The target is a MaoC family dehydratase from Anaerovibrio; the sequence used here may be only one domain of it. The binder is a 72-residue minibinder that lays two helices across the target's surface.

Target sequence: MRELAKITARLKGGEYDGVMIIKTVWKREPESVENSFEPEIIKENKRMLVCRAFYNNESLTTTMLLHPADGAVVPQVSEMDTEEGDNRAVFNREDVLEFVAEVGDTNPIHQLEVPVVPGMLLLEYIKNHLPDNIKMLELSFRNAVMAGDRVEMQTEGGQVSLTGRKEFVTGKYYE

Starting design: NELIAKLRKAIASLQRLIKQMTDDQPDTAKDAREAAESPEEGERLVQNFLNWKQFFEEQLAAAEAMLAEALQ

The two are predicted to dock like this:
Amino acid sequence: MRELAKITARLKGGEYDGVMIIKTVWKREPESVENSFEPEIIKENKRMLVCRAFYNNESLTTTMLLHPADGAVVPQVSEMDTEEGDNRAVFNREDVLEFVAEVGDTNPIHQLEVPVVPGMLLLEYIKNHLPDNIKMLELSFRNAVMAGDRVEMQTEGGQVSLTGRKEFVTGKYYE
Amino acid sequence: NELIAKLRKAIASLQRLIKQMTDDQPDTAKDAREAAESPEEGERLVQNFLNWKQFFEEQLAAAEAMLAEALQ
């Protein structure tokens, strides 16, 4: 997953800083495809971008809003409890900063005092908790996850969700 | 006063962003529906845009509350 995020982050130009991911589709490709250096733009206008990257016979198609959030976000602290230990997760600021530094994501909303958790980090988390033999994972990014938010992952009948104080992510997968 | 200056800058940026998203909403909804593979997906993508706009509206309200507190 991280290599696809790195390739997608090579999308260059000031107009692409501050993009907001609303949908991803990951697939295991049935035929051999060359690895991308940078993503292919499938659709672009001044409001929306769809791009695709290939790595190791996997593809990632990303749908993004082109409304840059140039450091405008003021930190809000989500109240976080230490839980009795479940399938709940917390992404802290260090987790976010480490991820975006590695993949080269320069979006300023991930650099705030209480950063927005990258959609690609949420995608990686969800995929790592699904069976290894899945062939497709589609995610809809409903609401922003902030650093410190508690998130709980649920799966049922080829459906997946990530929830907490809001419904953060919903999606579907098949094997 | 560094805090006040930071808050004023953040408020201005959030207001500009929210206005742009509001002005673009009809065309963004059209683009989302065209990008979708089904009418149901199109409506989900439109709602995702609206949820992002609501997130920034909440951040603006928080910044305004912090500024009001700082000016007292």

In the starting design, helix 1 runs from the target's Asp70-Ala72 loop, past His67, to Arg47 and Lys43. Binder Arg16 pairs with target Asp70, and binder Asp27 and Asp31 pair with target Arg47. Helix 2 supplies most of the greasy contact: Trp52, Phe55 and Phe56 cover target residues such as Met20, Leu65, Ala144 and Val73. Nearby, binder Asn48 and Asn51 hydrogen-bond to the target's backbone.

Everything below, structures and outcomes alike, was computed by a prediction model; none of it has been tested at the bench. Each round changed the best design so far, called the baseline.

## Round 1: Leu17Tyr

Leu17Tyr, in the middle of helix 1, was disfavored by the calculation, so the starting design remained the baseline. Leu17 had rested on target His67 and Ala69; Tyr17 reached Val73 instead. Binder Asp31 and Glu34 also lost their salt bridges to Arg47 and Lys43. The larger, aromatic side chain probably fitted poorly in this spot.

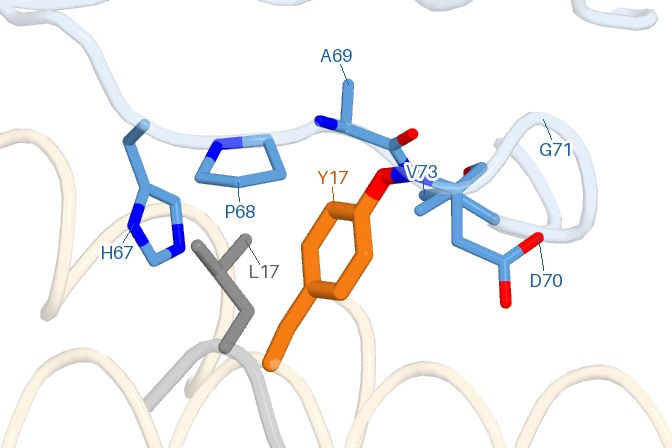
Leu17Tyr in close-up, with the old side chain in gray, the new one in orange and target residues including His67, Ala69 and Val73 in blue. Dashes in these pictures mark polar contacts in a single prediction; the text counts only contacts that most of the models share.

## Round 2: Ala10Tyr and Trp52Leu

Together, Ala10Tyr and Trp52Leu made computed binding go down sharply, and the baseline stayed put. Ala10 had only grazed the target near Ala72 and Val74, while Trp52 had covered Met20, Leu65, Ile109 and Ala144. With both changes the model settled on no reliable placement, so new contacts can't be read. Losing the broad Trp surface may have contributed, but the pair can't be separated.

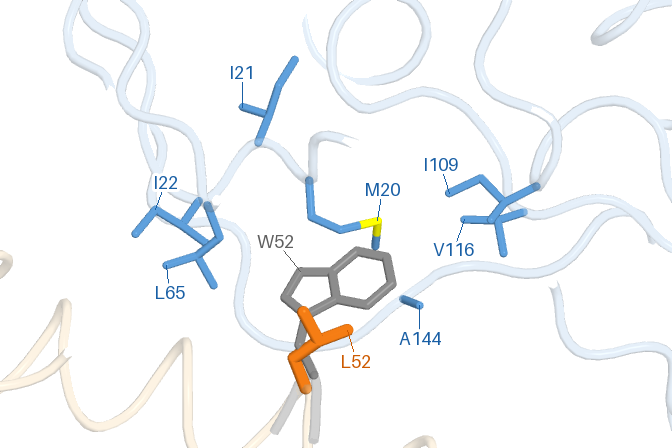
Trp52Leu in close-up, with target residues including Met20, Leu65, Ile109 and Ala144.

## Round 3: Arg16Asp and Trp52Gly

Arg16Asp with Trp52Gly was computed to be highly unfavorable, and the baseline was kept. Arg16 had formed a salt bridge with target Asp70; Asp16 held no lasting contact. Gly52 merely brushed Met20, where Trp52 had covered four residues. Two plausible costs are a negative charge facing Asp70 and a gap where the Trp had been, though their shares are unknown.

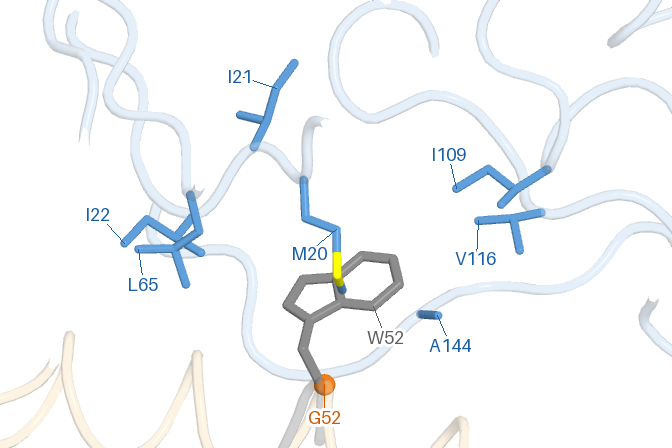
Trp52Gly in close-up, with target residues including Met20, Leu65, Ile109 and Ala144.

## Round 4: Leu14Asp

Leu14Asp left the prediction about level, and it was not carried forward. Leu14, near the start of helix 1, had packed against target Ala72; Asp14 made only slight contact there. Binder Ser13 and Ala63 lost their packing too, on Ala72 and Val74. The even result suggests that the greasy contact from Leu14 was worth little.

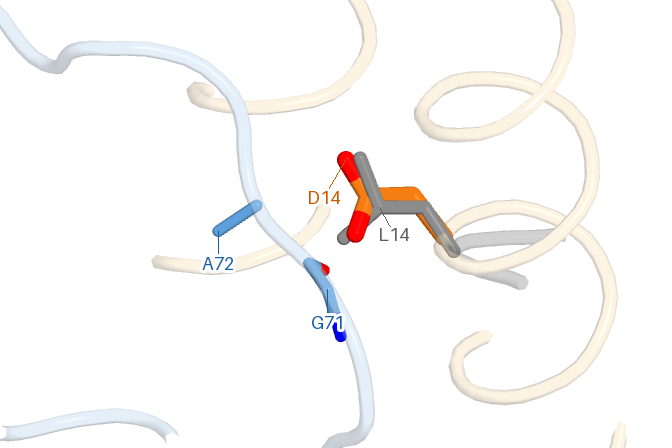
Leu14Asp in close-up, with target residues Gly71 and Ala72.

## Round 5: Ala10Met and Asn48Tyr

Ala10Met and Asn48Tyr together were strongly disfavored by the calculation, so the baseline did not move. Asn48 had used its side chain to hydrogen-bond with the backbone of target Ile22 and Phe141, and with Ser140. Tyr48 kept one backbone bond, to Ile21, and packed on Ile22, Phe141 and Arg142. Met10 reached Gln76 and Val77, and the whole binder shifted. A bulky ring in place of a small polar group may have forced that shift, but Met10 could also have played a part.

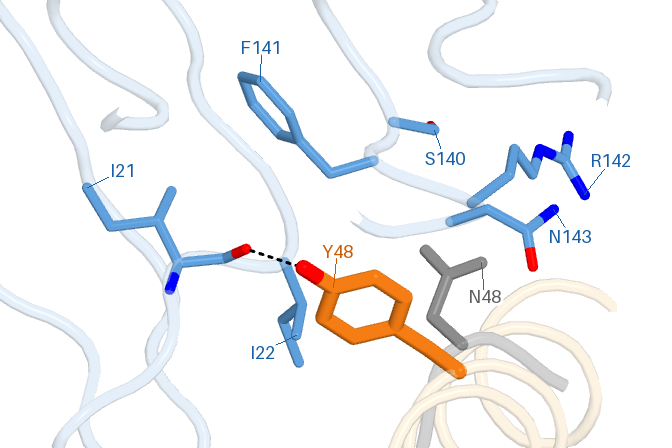
Asn48Tyr in close-up, with target residues including Ile22, Ser140, Phe141 and Arg142.

## Round 6: Trp52Phe

Trp52Phe alone made hardly any difference to predicted affinity, and the baseline kept its Trp. Phe52 still packed on target Met20 and Ala144, giving up Leu65 and Ile109 but picking up Ile22 and Asn143. A second large aromatic side chain apparently served about as well here.

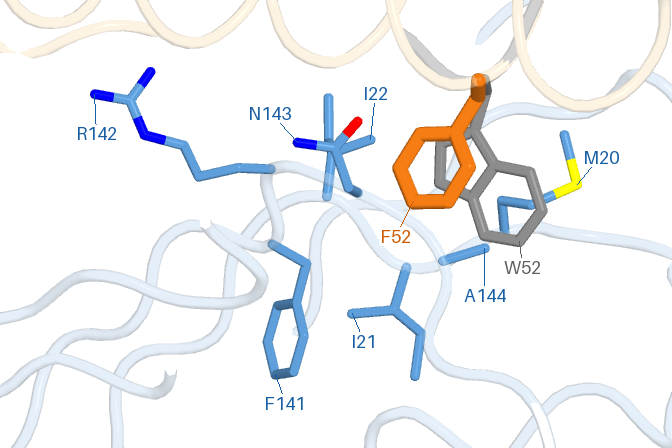
Trp52Phe in close-up, with target residues including Met20, Ile22, Asn143 and Ala144.

## Round 7: Asp27Glu and Gln59Phe

The pair Asp27Glu and Gln59Phe was expected to reduce affinity, and it was dropped. Glu27 still lay against target Arg47 but lost the salt bridge Asp27 had made. Phe59 exchanged a hydrogen bond to Gln76, plus packing on Val73 and Gln76, for contact with Leu112. The lost polar contacts are a likely cost, though the round doesn't show which change mattered more.

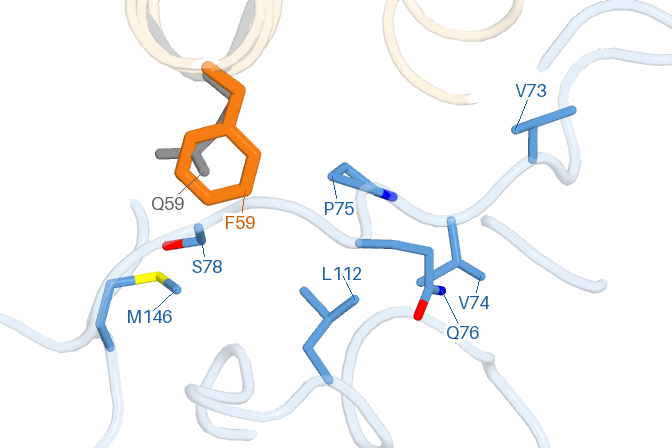
Gln59Phe in close-up, with target residues including Val73, Gln76 and Leu112.

## Round 8: Leu14Asn

Leu14Asn was favored by the calculation and became the new baseline. Asn14 gave up Leu14's packing on target Ala72, but its side chain hydrogen-bonded to the backbone of Gly71. The design improved even though Gln59 lost its hydrogen bond to Gln76. A neutral polar group that finds a partner probably suits this loop better than a greasy one; Asp14, in round 4, had shown no such bond.

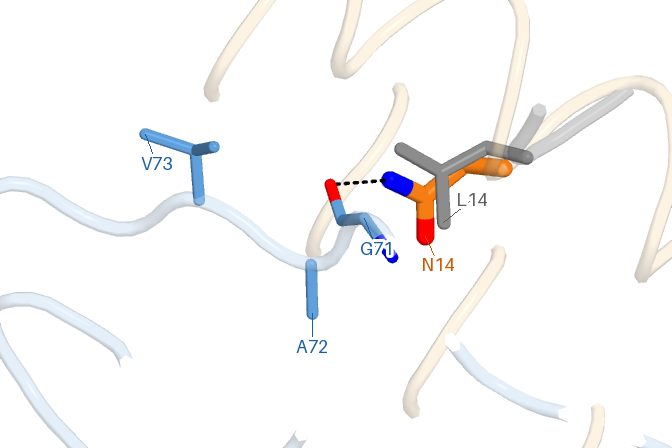
Leu14Asn in close-up, with target residues Gly71, Ala72 and Val73.

## Round 9: Leu17Val and Arg44Glu

With Leu17Val and Arg44Glu, computed binding went up, and both were carried forward. Val17 made lighter contact than Leu17, only touching target Pro68 and Asp70. At the start of helix 2, Arg44 had sat near Arg142, like charge by like; Glu44 formed salt bridges with Lys23 and Arg142, despite lying near Glu138. That charge reversal is the more obvious source of the gain, but Val17 was never tested alone.

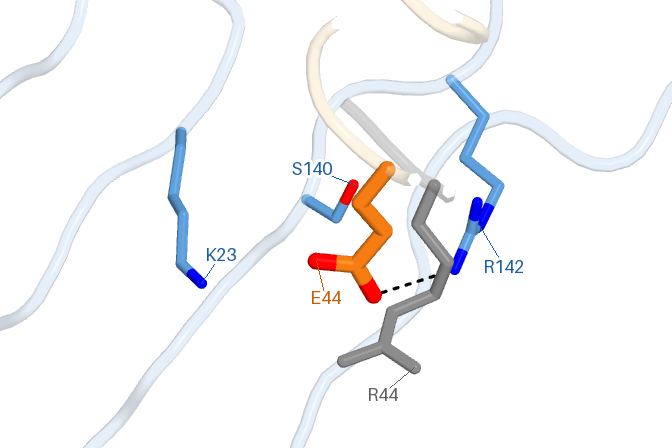
Arg44Glu in close-up, with target residues Lys23, Ser140 and Arg142.

## Round 10: Ala35Ser

Ala35Ser was computed to be neutral, and the baseline kept Ala35. This residue, near the end of helix 1, had packed on target Met48 and hydrogen-bonded to Lys43 through its own backbone. Ser35 only skimmed that area, while binder Asp31 gained packing on Met48. The gain may have offset the loss.

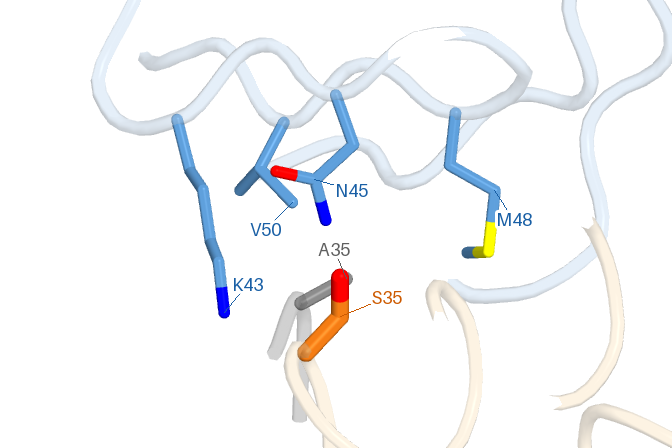
Ala35Ser in close-up, with target residues Lys43, Asn45, Met48 and Val50.

## Round 11: Phe55Tyr

Phe55Tyr was expected to reduce affinity, and it was set aside. Tyr55 packed on the same target residues as Phe55: Val116, Ala144 and Met146. The contacts therefore don't explain the drop. One possibility is that the added hydroxyl is poorly served in such greasy surroundings.

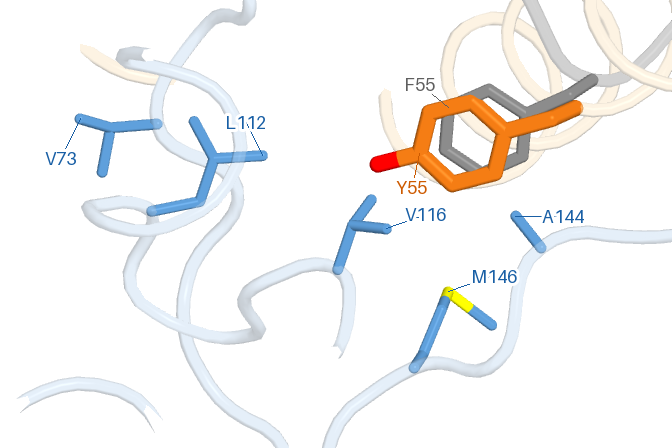
Phe55Tyr in close-up, with target residues including Val116, Ala144 and Met146.

## Round 12: Glu34Ile and Glu58Tyr

Glu34Ile with Glu58Tyr was computed to be unfavorable, leaving the baseline unchanged. Glu58 had held a salt bridge with target Lys166, and Tyr58 kept no lasting contact. Ile34 gained a hydrogen bond from its backbone to Lys43, where Glu34 had made only light contact. Losing the charge pair at Lys166 is a reasonable suspect, but not an isolated one.

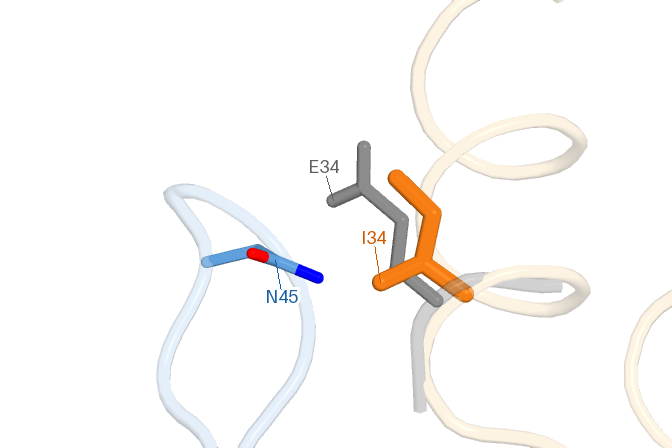
Glu34Ile in close-up, with target residue Asn45.

## Round 13: Asp24Asn and Ala35Asp

Asp24Asn and Ala35Asp together came out roughly even with the baseline, which stayed in place. Asn24 still packed on target Arg47 but lost the salt bridge and the backbone hydrogen bond of Asp24. Asp35 hydrogen-bonded to Thr63 through its side chain, while nearby Glu34 regained a salt bridge with Lys43. New polar contacts may have balanced the lost ones.

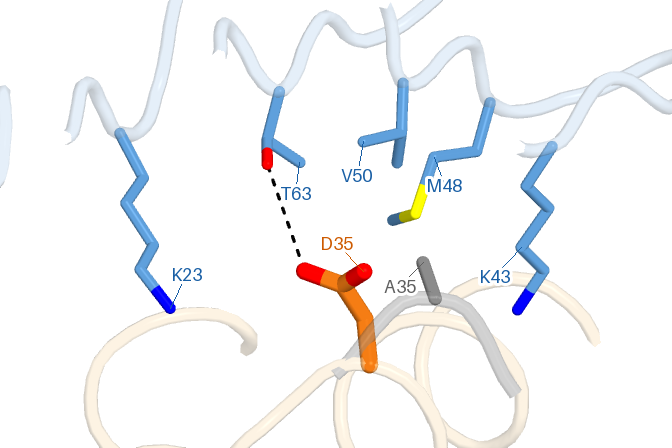
Ala35Asp in close-up, with target residues including Lys43, Met48 and Thr63.

## Round 14: Ala10Gly and Phe56Leu

Computed binding went down with Ala10Gly and Phe56Leu, and neither was kept. Phe56 had packed on target Met20; Leu56 only touched Pro68 and Val73. Gly10 made slight contact with Ala72. The smaller side chain at 56 probably covered too little, though Gly10 may have contributed.

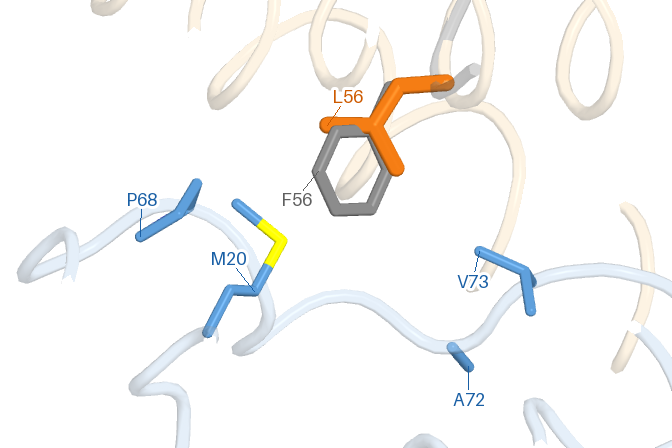
Phe56Leu in close-up, with target residues Met20, Pro68, Ala72 and Val73.

## Round 15: Glu34Asn and Glu44Arg

Glu34Asn with Glu44Arg was disfavored by the calculation, and the baseline held. Arg44 lost the salt bridges to target Lys23 and Arg142 and again placed a positive charge beside Arg142. Asn34, like Glu34, had only light contact with Lys43. Charge repulsion at 44 fits the result, as it fits round 9, although both rounds also carried a second change.

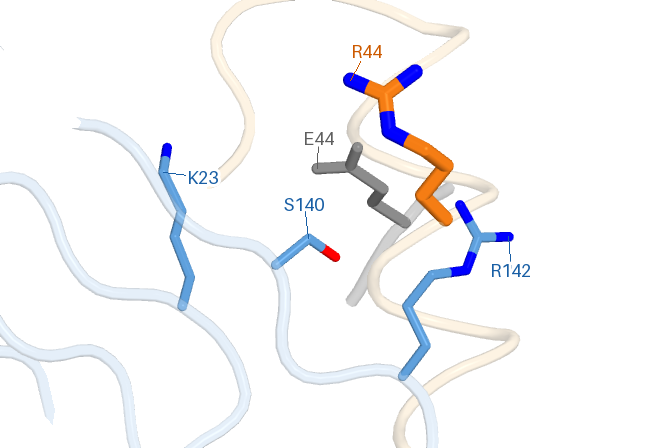
Glu44Arg in close-up, with target residues Lys23, Ser140 and Arg142.

## Round 16: Ala32Leu and Leu45Met

Ala32Leu and Leu45Met were together expected to enhance affinity, and the pair became the new baseline. Ala32 had packed on target Met48 alone; Leu32 reached Ile22, Met48 and Leu65. Met45 kept Ile22 and Lys23 but let go of Met48 and Thr63. Binder Asp24 and Asp27 lost their salt bridges to Arg47. The extra greasy surface of Leu32 probably helped, though the two changes were not tested separately.

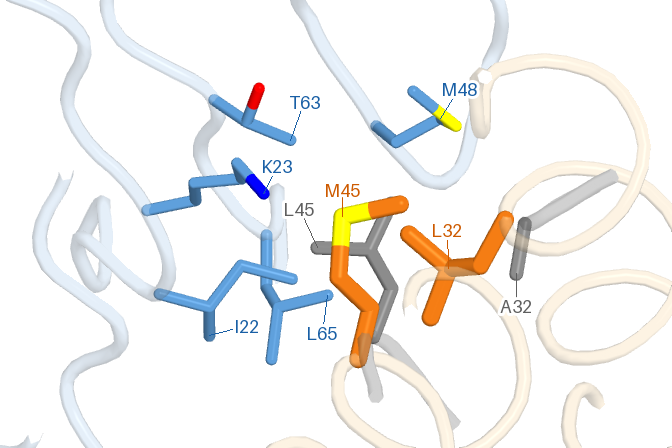
Leu45Met and Ala32Leu in close-up, with target residues including Ile22, Lys23, Met48 and Leu65.

## Round 17: Asn48Tyr and Trp52Phe

Asn48Tyr combined with Trp52Phe was computed to be highly unfavorable, and the baseline was retained. Tyr48 lost all the hydrogen bonds Asn48 had made to target Ile22, Phe141 and Ser140. Phe52 packed only on Met20, and the binder shifted again. Since Trp52Phe alone had been neutral in an earlier baseline, bulky Tyr48 is the likelier problem.

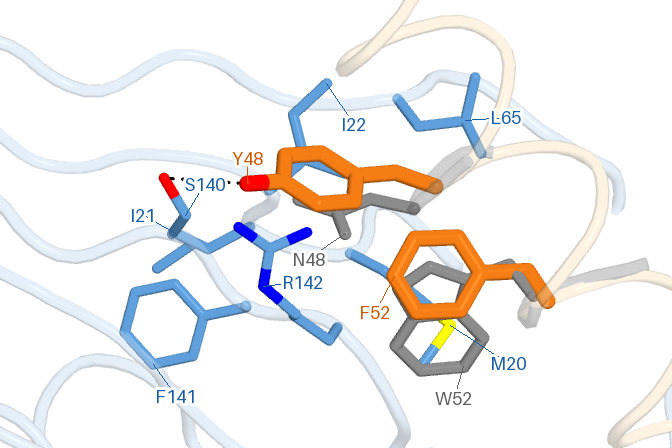
Asn48Tyr and Trp52Phe in close-up, with target residues including Met20, Ile22, Ser140 and Phe141.

## Round 18: Ser13Pro and Asn51Tyr

Ser13Pro and Asn51Tyr together sharply lowered predicted affinity, so they were not adopted. Ser13 had hydrogen-bonded to target Asp70, and Pro13 packed on Gly71 instead. Asn51 had bonded to the backbone of Arg142; Tyr51 still hydrogen-bonded to Arg142 and packed on it, but lost Asn143. Pro often disturbs a helix, and Tyr is much bulkier than Asn, so either could be to blame.

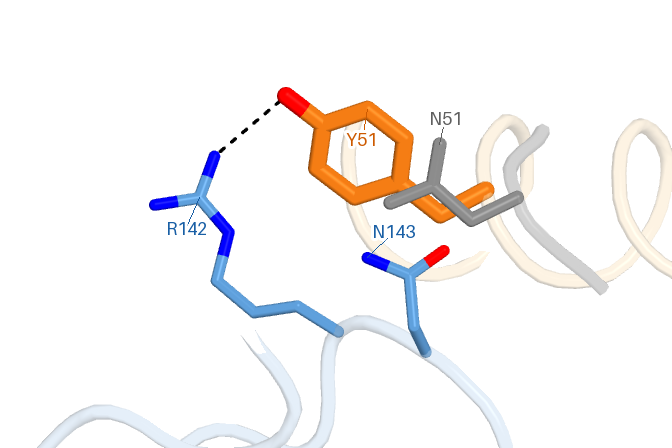
Asn51Tyr in close-up, with target residues Arg142 and Asn143.

## What this target wants from a binder

The best design overall came from round 16. It carries Leu14Asn, Leu17Val, Ala32Leu, Arg44Glu and Leu45Met, and its predicted binding is far better than the starting design's.

Final design: NELIAKLRKAIASNQRVIKQMTDDQPDTAKDLREAAESPEEGEEMVQNFLNWKQFFEEQLAAAEAMLAEALQ

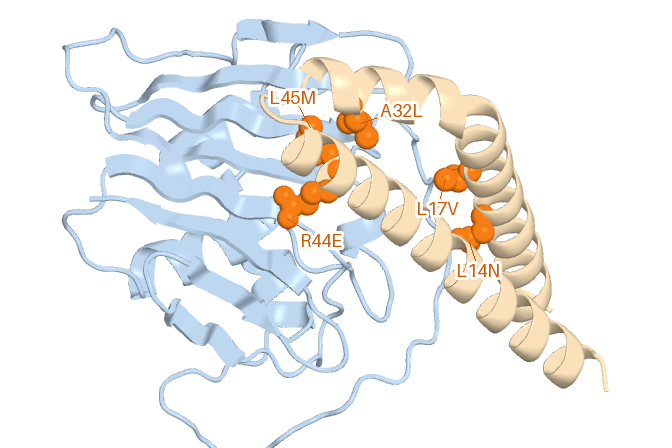
The whole final complex, with the target in pale blue, the binder in pale orange and the side chains that differ from the start as orange spheres.

At the center, the predictions favor a large aromatic side chain at binder position 52, over target Met20, Leu65, Ile109 and Ala144. Phe roughly matched Trp when tried alone, while Leu and Gly appeared only in pairs that fared far worse. Phe is favored over Tyr at 55, and probably over Leu at 56. Beside them, Leu32 likely adds useful greasy contact with Ile22, Met48 and Leu65.

Small polar side chains look best at 48 and 51, where Asn bonds to the target's backbone. Tyr at either position came with a large predicted loss, always alongside another change. At 14, Asn is favored over Leu, and Asp offered no gain over Leu.

Charge should answer charge. The predictions lean toward Glu at 44, facing target Lys23 and Arg142, and toward keeping Arg16 opposite Asp70 and Glu58 opposite Lys166. Salt bridges to Arg47 seem less critical, since the best design improved while losing two of them.

Finally, avoid Tyr at 17, and be wary of altering Ala10: Tyr, Met and Gly there all appeared in losing pairs, though none was tested alone. Position 35 is more forgiving: Ser was neutral there, and so was Asp when paired with Asp24Asn.